The target was an acylphosphatase from a Gammaproteobacteria bacterium.

Target sequence: MIEARKYTVSGLVQGVWYRRHAAEAATEIGIQGWVRNIPEGKVELLAKGDHEQFDQLQLALWKGSPMSNVTDVVFEPAEDFTAEGFTINWVEPPN

Starting minibinder sequence: QRRARGRRLTPAEERTFRRRLERILAQARRAPDDPAAVRRLVLAFDRVVNEYAYYRDFRRIAEKYEDLLHKIFADAEQ

Modelled complex:
Amino acid sequence: MIEARKYTVSGLVQGVWYRRHAAEAATEIGIQGWVRNIPEGKVELLAKGDHEQFDQLQLALWKGSPMSNVTDVVFEPAEDFTAEGFTINWVEPPN
Amino acid sequence: QRRARGRRLTPAEERTFRRRLERILAQARRAPDDPAAVRRLVLAFDRVVNEYAYYRDFRRIAEKYEDLLHKIFADAEQ
Repeated sequence: MIEARKYTVSGLVQGVWYRRHAAEAATEIGIQGWVRNIPEGKVELLAKGDHEQFDQLQLALWKGSPMSNVTDVVFEPAEDFTAEGFTINWVEPPN
Repeated sequence: QRRARGRRLTPAEERTFRRRLERILAQARRAPDDPAAVRRLVLAFDRVVNEYAYYRDFRRIAEKYEDLLHKIFADAEQ
């Protein structure tokens, strides 16, 4: 029931507070994991949750932040990971 | 530095980190409603934080200044 997913978000999503909005939404939903900026102007999330939580996350990631312009949201299954809550990361997350 | 447990900032390193973030806040206060300035300064903020993100205790400082920067720009939108 609980799964790990890696989301990749494309568009105007860096420098527009996207990560802050994504982390607020994930926390409110109860998803654990983290969000970071990655190359090519994209945003990446690693998230653990159930299907209902992921459905809510999908909507929030497409909405983005007021200054963002999201053009794509994709995900793939991910290896399990450990996290306390949902955070913004500036570099690769610790093991 | 690194592995999973970077060292702590020295007082001098912390002062430098804070000063660099304060300079970004100062620039934001001069042009808080300019959309090009918002993106440029938020990206500049990110770059500074990334230089310090391997220190074990960087996050508290980064989060404080991110909140301040966000508030400067959010207040200007109202």

All structures and effects on binding described here were computed rather than measured.

## Step 1: positions 1 and 59

The Q1->P + R59->Q variant was predicted to bind about as well as the starting design, which remained the template (the best design so far). Neither residue at the binder's N-terminus made a steady contact. In helix 3, Q59 kept arginine's hydrogen bonds to target N89 and the I88 backbone, suggesting that they needed no positive charge.

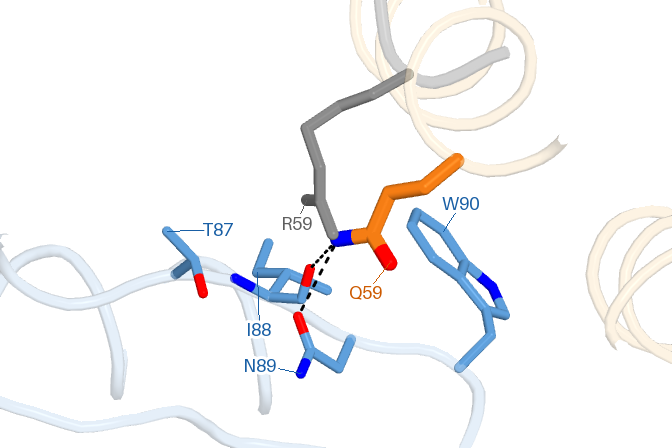
R59->Q near target I88, N89 and W90, with the old side chain gray, the new one orange and target residues blue. The close-ups each come from a single predicted structure, whose polar contacts are dashed; the text counts only contacts that most of the models share.

## Step 2: positions 42 and 59

With V42->N + R59->Q, predicted binding rose, and both substitutions entered the template. N42, in helix 2, lay against target G15 and W17 as valine had. Q59 kept its bond to the I88 backbone but traded target N89 for packing against W90, which binder F45 also reached. Step 1 hinted that N42 mattered more, although it was never tested alone.

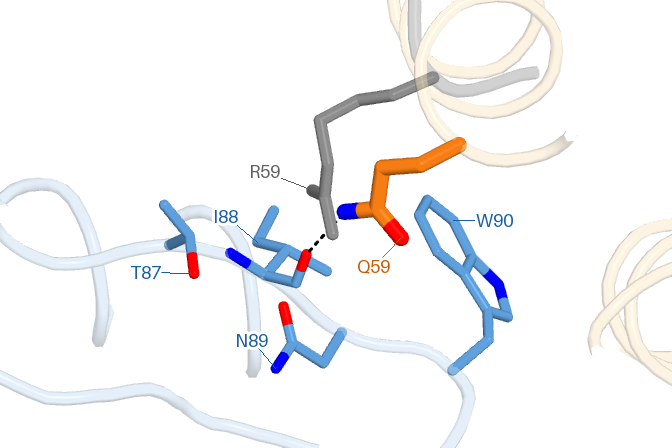
R59->Q beside target I88, N89 and W90.

## Step 3: position 38

V38->N was computed to be stronger than the template and was carried forward. In helix 2, valine had rested against target W17 and M67. Asparagine retained the M67 contact and hydrogen-bonded to W17. The gain probably came from giving the tryptophan a polar partner, which valine's side chain could not provide.

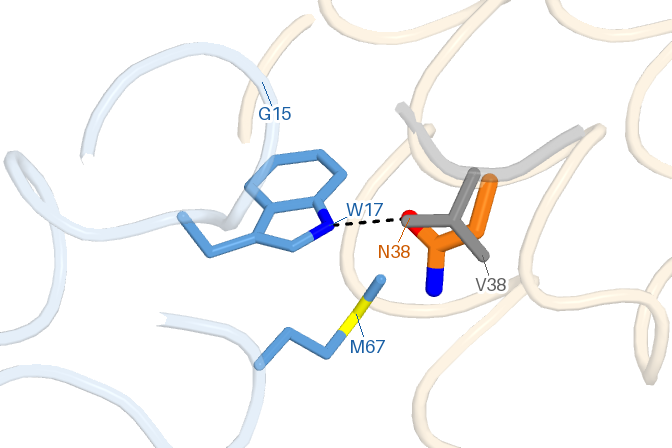
V38->N with target G15, W17 and M67.

## Step 4: positions 35 and 38

The P35->F + N38->V variant was predicted to bind worse and was dropped. In helix 2, proline had only grazed target M67, whereas phenylalanine packed against L12, V16 and M67. However, V38 surrendered the hydrogen bond to target W17, and binder D46 and Q59 lost their W90 contacts. The added hydrophobic packing apparently did not compensate.

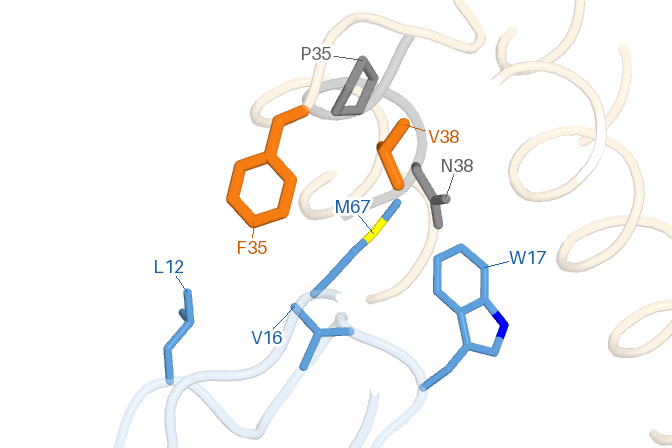
P35->F + N38->V among target L12, V16, W17 and M67.

## Step 5: positions 75 and 76

The modelled outcome of D75->P + A76->L was a gain in binding, and this variant became the template. Neither original residue, at the end of helix 3, had a steady contact; P75 made none, and L76 only brushed target M67. The neighbouring binder E77, however, now hydrogen-bonded to target H21 and packed against P66. The pair may have acted indirectly by repositioning the binder's tail.

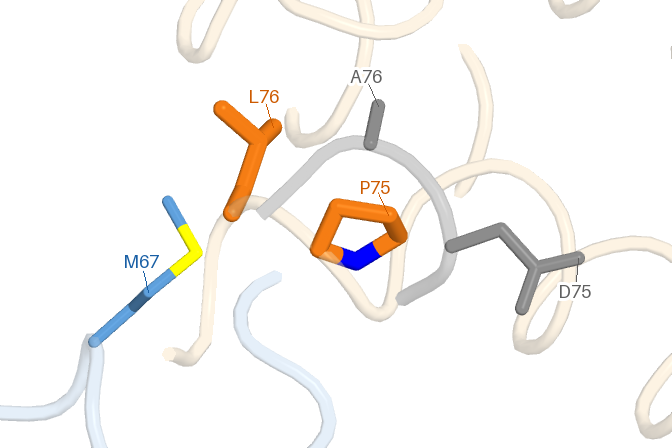
D75->P + A76->L near target M67, with the old binder superimposed on the new pose.

## Step 6: positions 67 and 77

Set against the template, the D67->L + E77->Q variant was a far weaker predicted binder. Leucine in helix 3 could not keep aspartate's salt bridge to target R20. In the tail, Q77 gave up glutamate's hydrogen bond to target H21 and its packing on H21, P66 and M67, settling against W17. Either lost carboxylate could have been responsible.

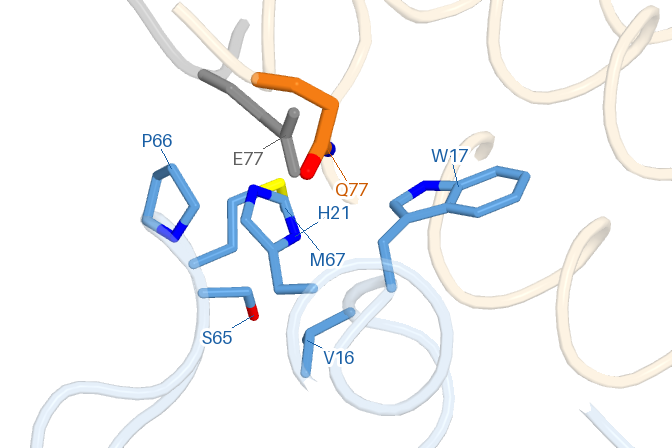
E77->Q with target W17, H21, P66 and M67.

## Step 7: position 63

When E63->D was tried, modelled binding fell, and the template stood. Both acids made only marginal contact with target W90 from helix 3, so the contacts did not explain the loss. Aspartate's poorer helix propensity was one possible cause.

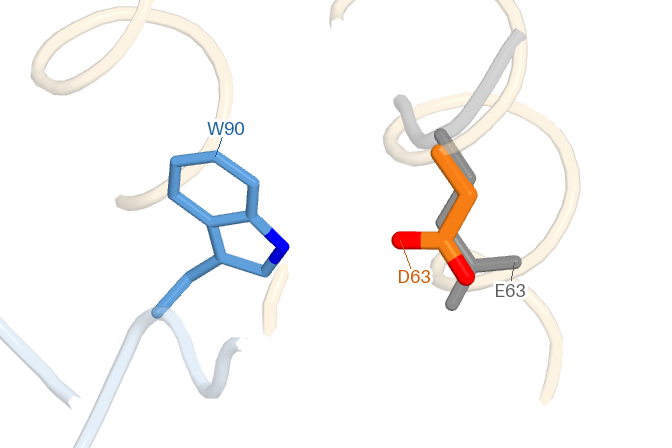
E63->D beside target W90.

## Step 8: positions 39 and 77

R39->H + E77->V was computed to be much weaker than the template and was discarded. H39, in helix 2, preserved arginine's packing against target G15. V77 shifted from target H21, P66 and M67 to W17 and could offer no side-chain hydrogen bond. This made position 77 the likelier cause.

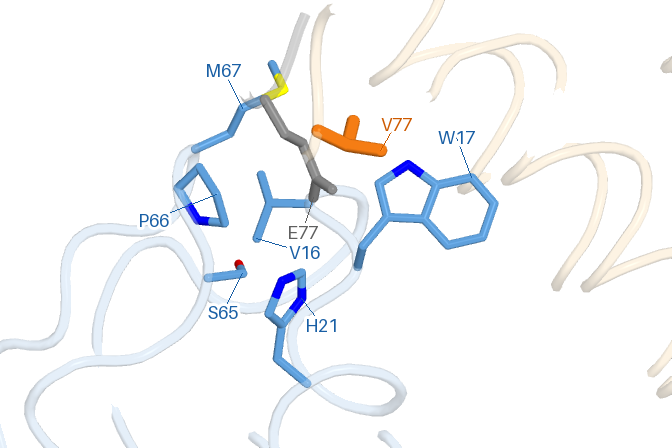
E77->V with target W17, H21, P66 and M67.

## Step 9: positions 53 and 67

The A53->K + D67->M variant was set aside, with far worse predicted binding. K53, in helix 2, packed against target V91, which alanine had scarcely reached. Methionine at binder position 67 forfeited the salt bridge to target R20, and binder H70 lost its hydrogen bond to the same arginine. With E77 untouched, this suggested that the pairing with R20 mattered in its own right.

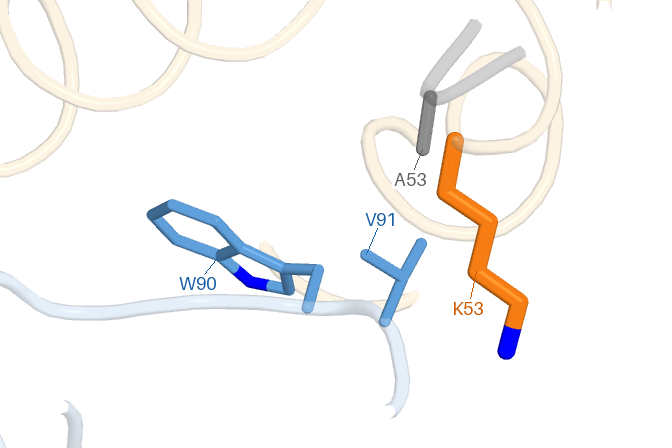
A53->K next to target W90 and V91.

## Step 10: positions 67, 76 and 77

The predicted outcome of D67->I + L76->Y + E77->K was a large loss of binding, leaving the template unchanged. Isoleucine broke the salt bridge to target R20, and tyrosine lost leucine's light contact with M67. Lysine reversed the charge at position 77, abandoned target H21 and only skimmed P66. The pattern resembled step 6, though the individual effects could not be separated.

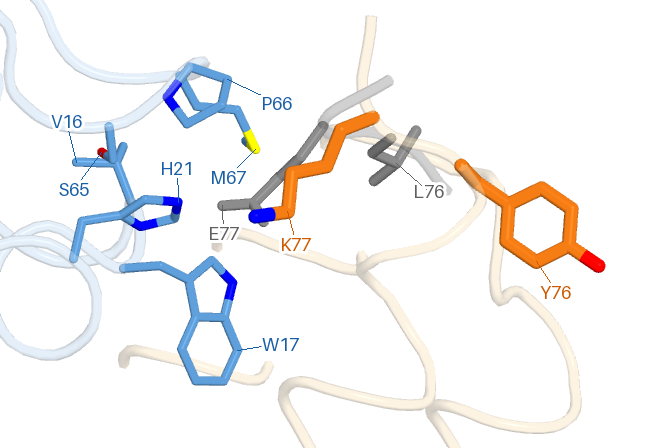
L76->Y + E77->K near target H21, P66 and M67.

## Step 11: positions 45 and 69

The F45->V + L69->V variant was expected to bind far more weakly than the template and was not kept. F45, in helix 2, had packed against target W90, and L69, in helix 3, against W17. The variant could not be placed reliably on the target. Valine, being smaller and less suited to helices, may have left the tryptophans poorly covered or loosened the binder's fold.

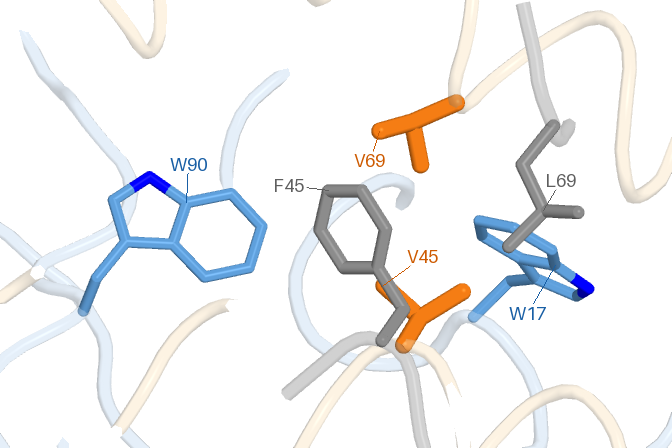
F45->V + L69->V by target W17 and W90, with the variant superimposed on the earlier pose.

## Step 12: position 77

With E77->Q alone, predicted binding dropped sharply, and the template was retained. As in step 6, glutamine left target H21, P66 and M67 for W17. Because the two side chains are nearly the same size, the result pointed to the carboxylate itself, plausibly as a better hydrogen-bond acceptor for the histidine.

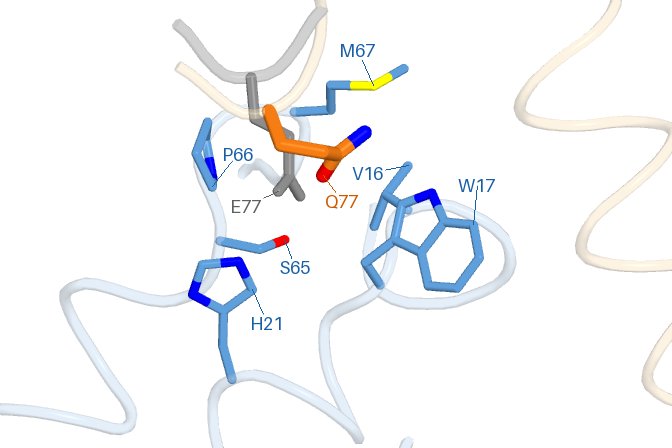
E77->Q with target W17, H21, P66 and M67.

## Step 13: positions 43, 66 and 77

L43->K + E66->R + E77->Y was modelled as far weaker than the template and was rejected. L43, in helix 2, had lain against target G15, while E66, in helix 3, had touched W17 and W90 and formed a salt bridge with R20. No reliable binding mode emerged. Placing arginine near target R20 may have added repulsion to the loss of the acid at position 77.

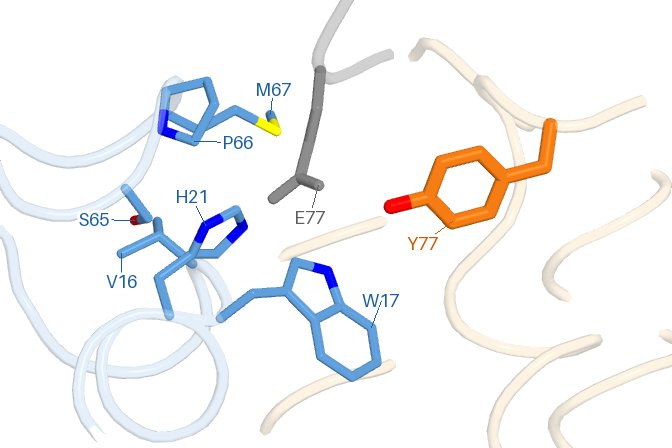
E77->Y near target W17, H21 and P66, with the variant superimposed on the earlier pose.

## Step 14: positions 1, 66 and 77

The Q1->P + E66->S + E77->D variant was predicted to bind better and was adopted. P1 now packed against target W34, where glutamine had made no steady contact. S66 kept only the contact with target W90, so glutamate's salt bridge to R20 was dispensable in this combination. D77 preserved the hydrogen bond to target H21 and packed against W17, H21 and P66, consistent with a preference for an acid there. Binder N50 also gained a hydrogen bond to the target's E92 backbone. No single substitution could be credited.

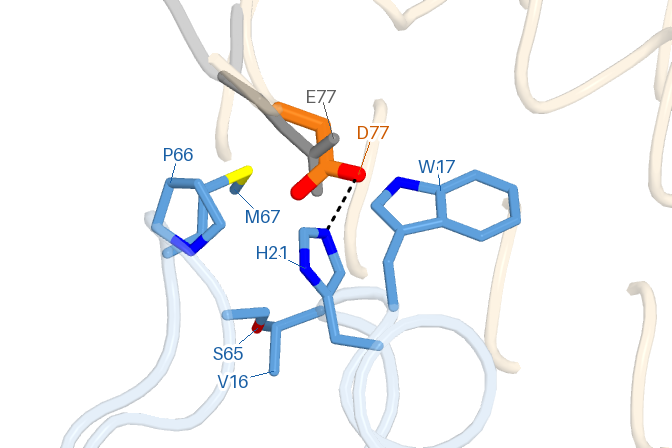
E77->D with target W17, H21 and P66.

## Step 15: position 76

The computed outcome of L76->W was a loss of binding, so leucine stayed. Both residues only grazed target P66 and M67, but with tryptophan, binder F73 lost its packing on target W17 and D77 lost its packing on P66. The bulky ring may have displaced these neighbours.

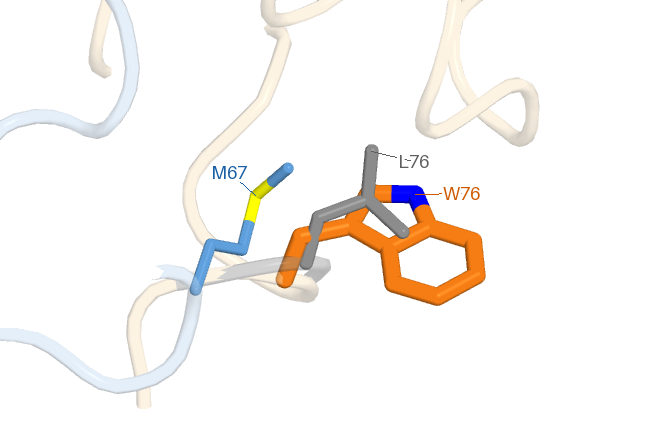
L76->W near target M67.

## Step 16: position 70

Relative to the template, the H70->V variant was a much weaker predicted binder and was not adopted. From helix 3, histidine had packed against both target W17 and R20; with valine, the complex could not be modelled with confidence. A short, branched side chain probably could not replace the flat ring between these residues.

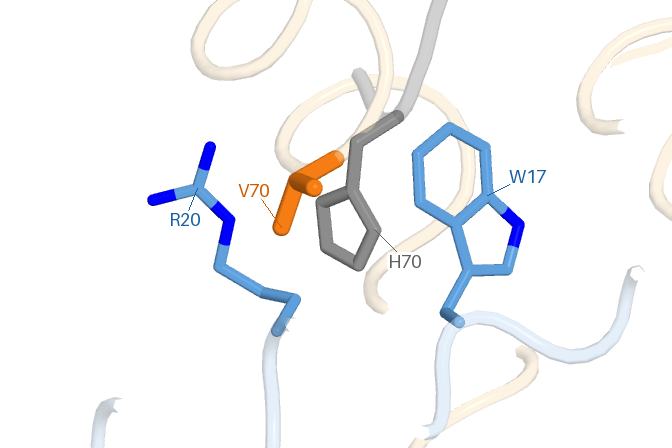
H70->V beside target W17 and R20.

## The final design and the target's preferences

The best design came from step 14 and was predicted to bind far better than the start, with a confidently modelled interface. It carried Q1->P + V38->N + V42->N + R59->Q + E66->S + D75->P + A76->L + E77->D.

Final sequence: PRRARGRRLTPAEERTFRRRLERILAQARRAPDDPAANRRLNLAFDRVVNEYAYYRDFQRIAEKYSDLLHKIFAPLDQ

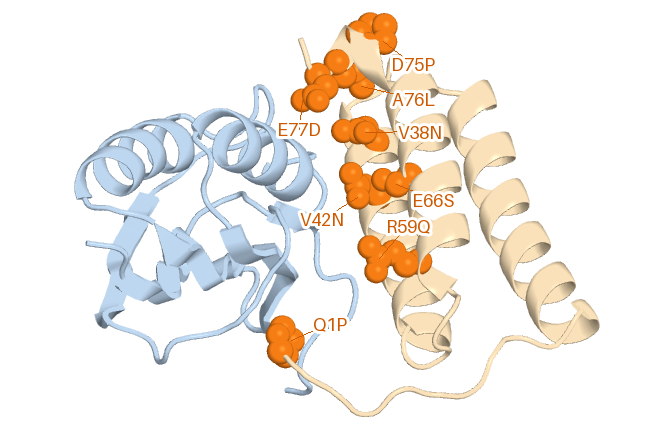
The final complex, with the target pale blue, the binder pale orange and side chains that differ from the start as orange spheres.

The predictions favored a binder that enclosed two target tryptophans. W17 was met by a hydrogen bond from binder N38 and by packing from N42, L69, H70 and F73. W90 was covered by binder F45, V49, F58, Q59 and S66. Acids complemented the nearby polar residues: binder D46 paired with target R19, D67 with R20, and aspartate or glutamate at position 77 with H21.

Single substitutions gave the firmest support to asparagine at binder position 38, histidine at 70 and an acid at 77, and also favored glutamate over aspartate at 63 and leucine over tryptophan at 76. Combined substitutions argued, less directly, against hydrophobic replacements for D67 and against shrinking F45 and L69 together. Above all, the predictions disfavored giving up the carboxylate facing target H21 or the ring lying against W17 and R20.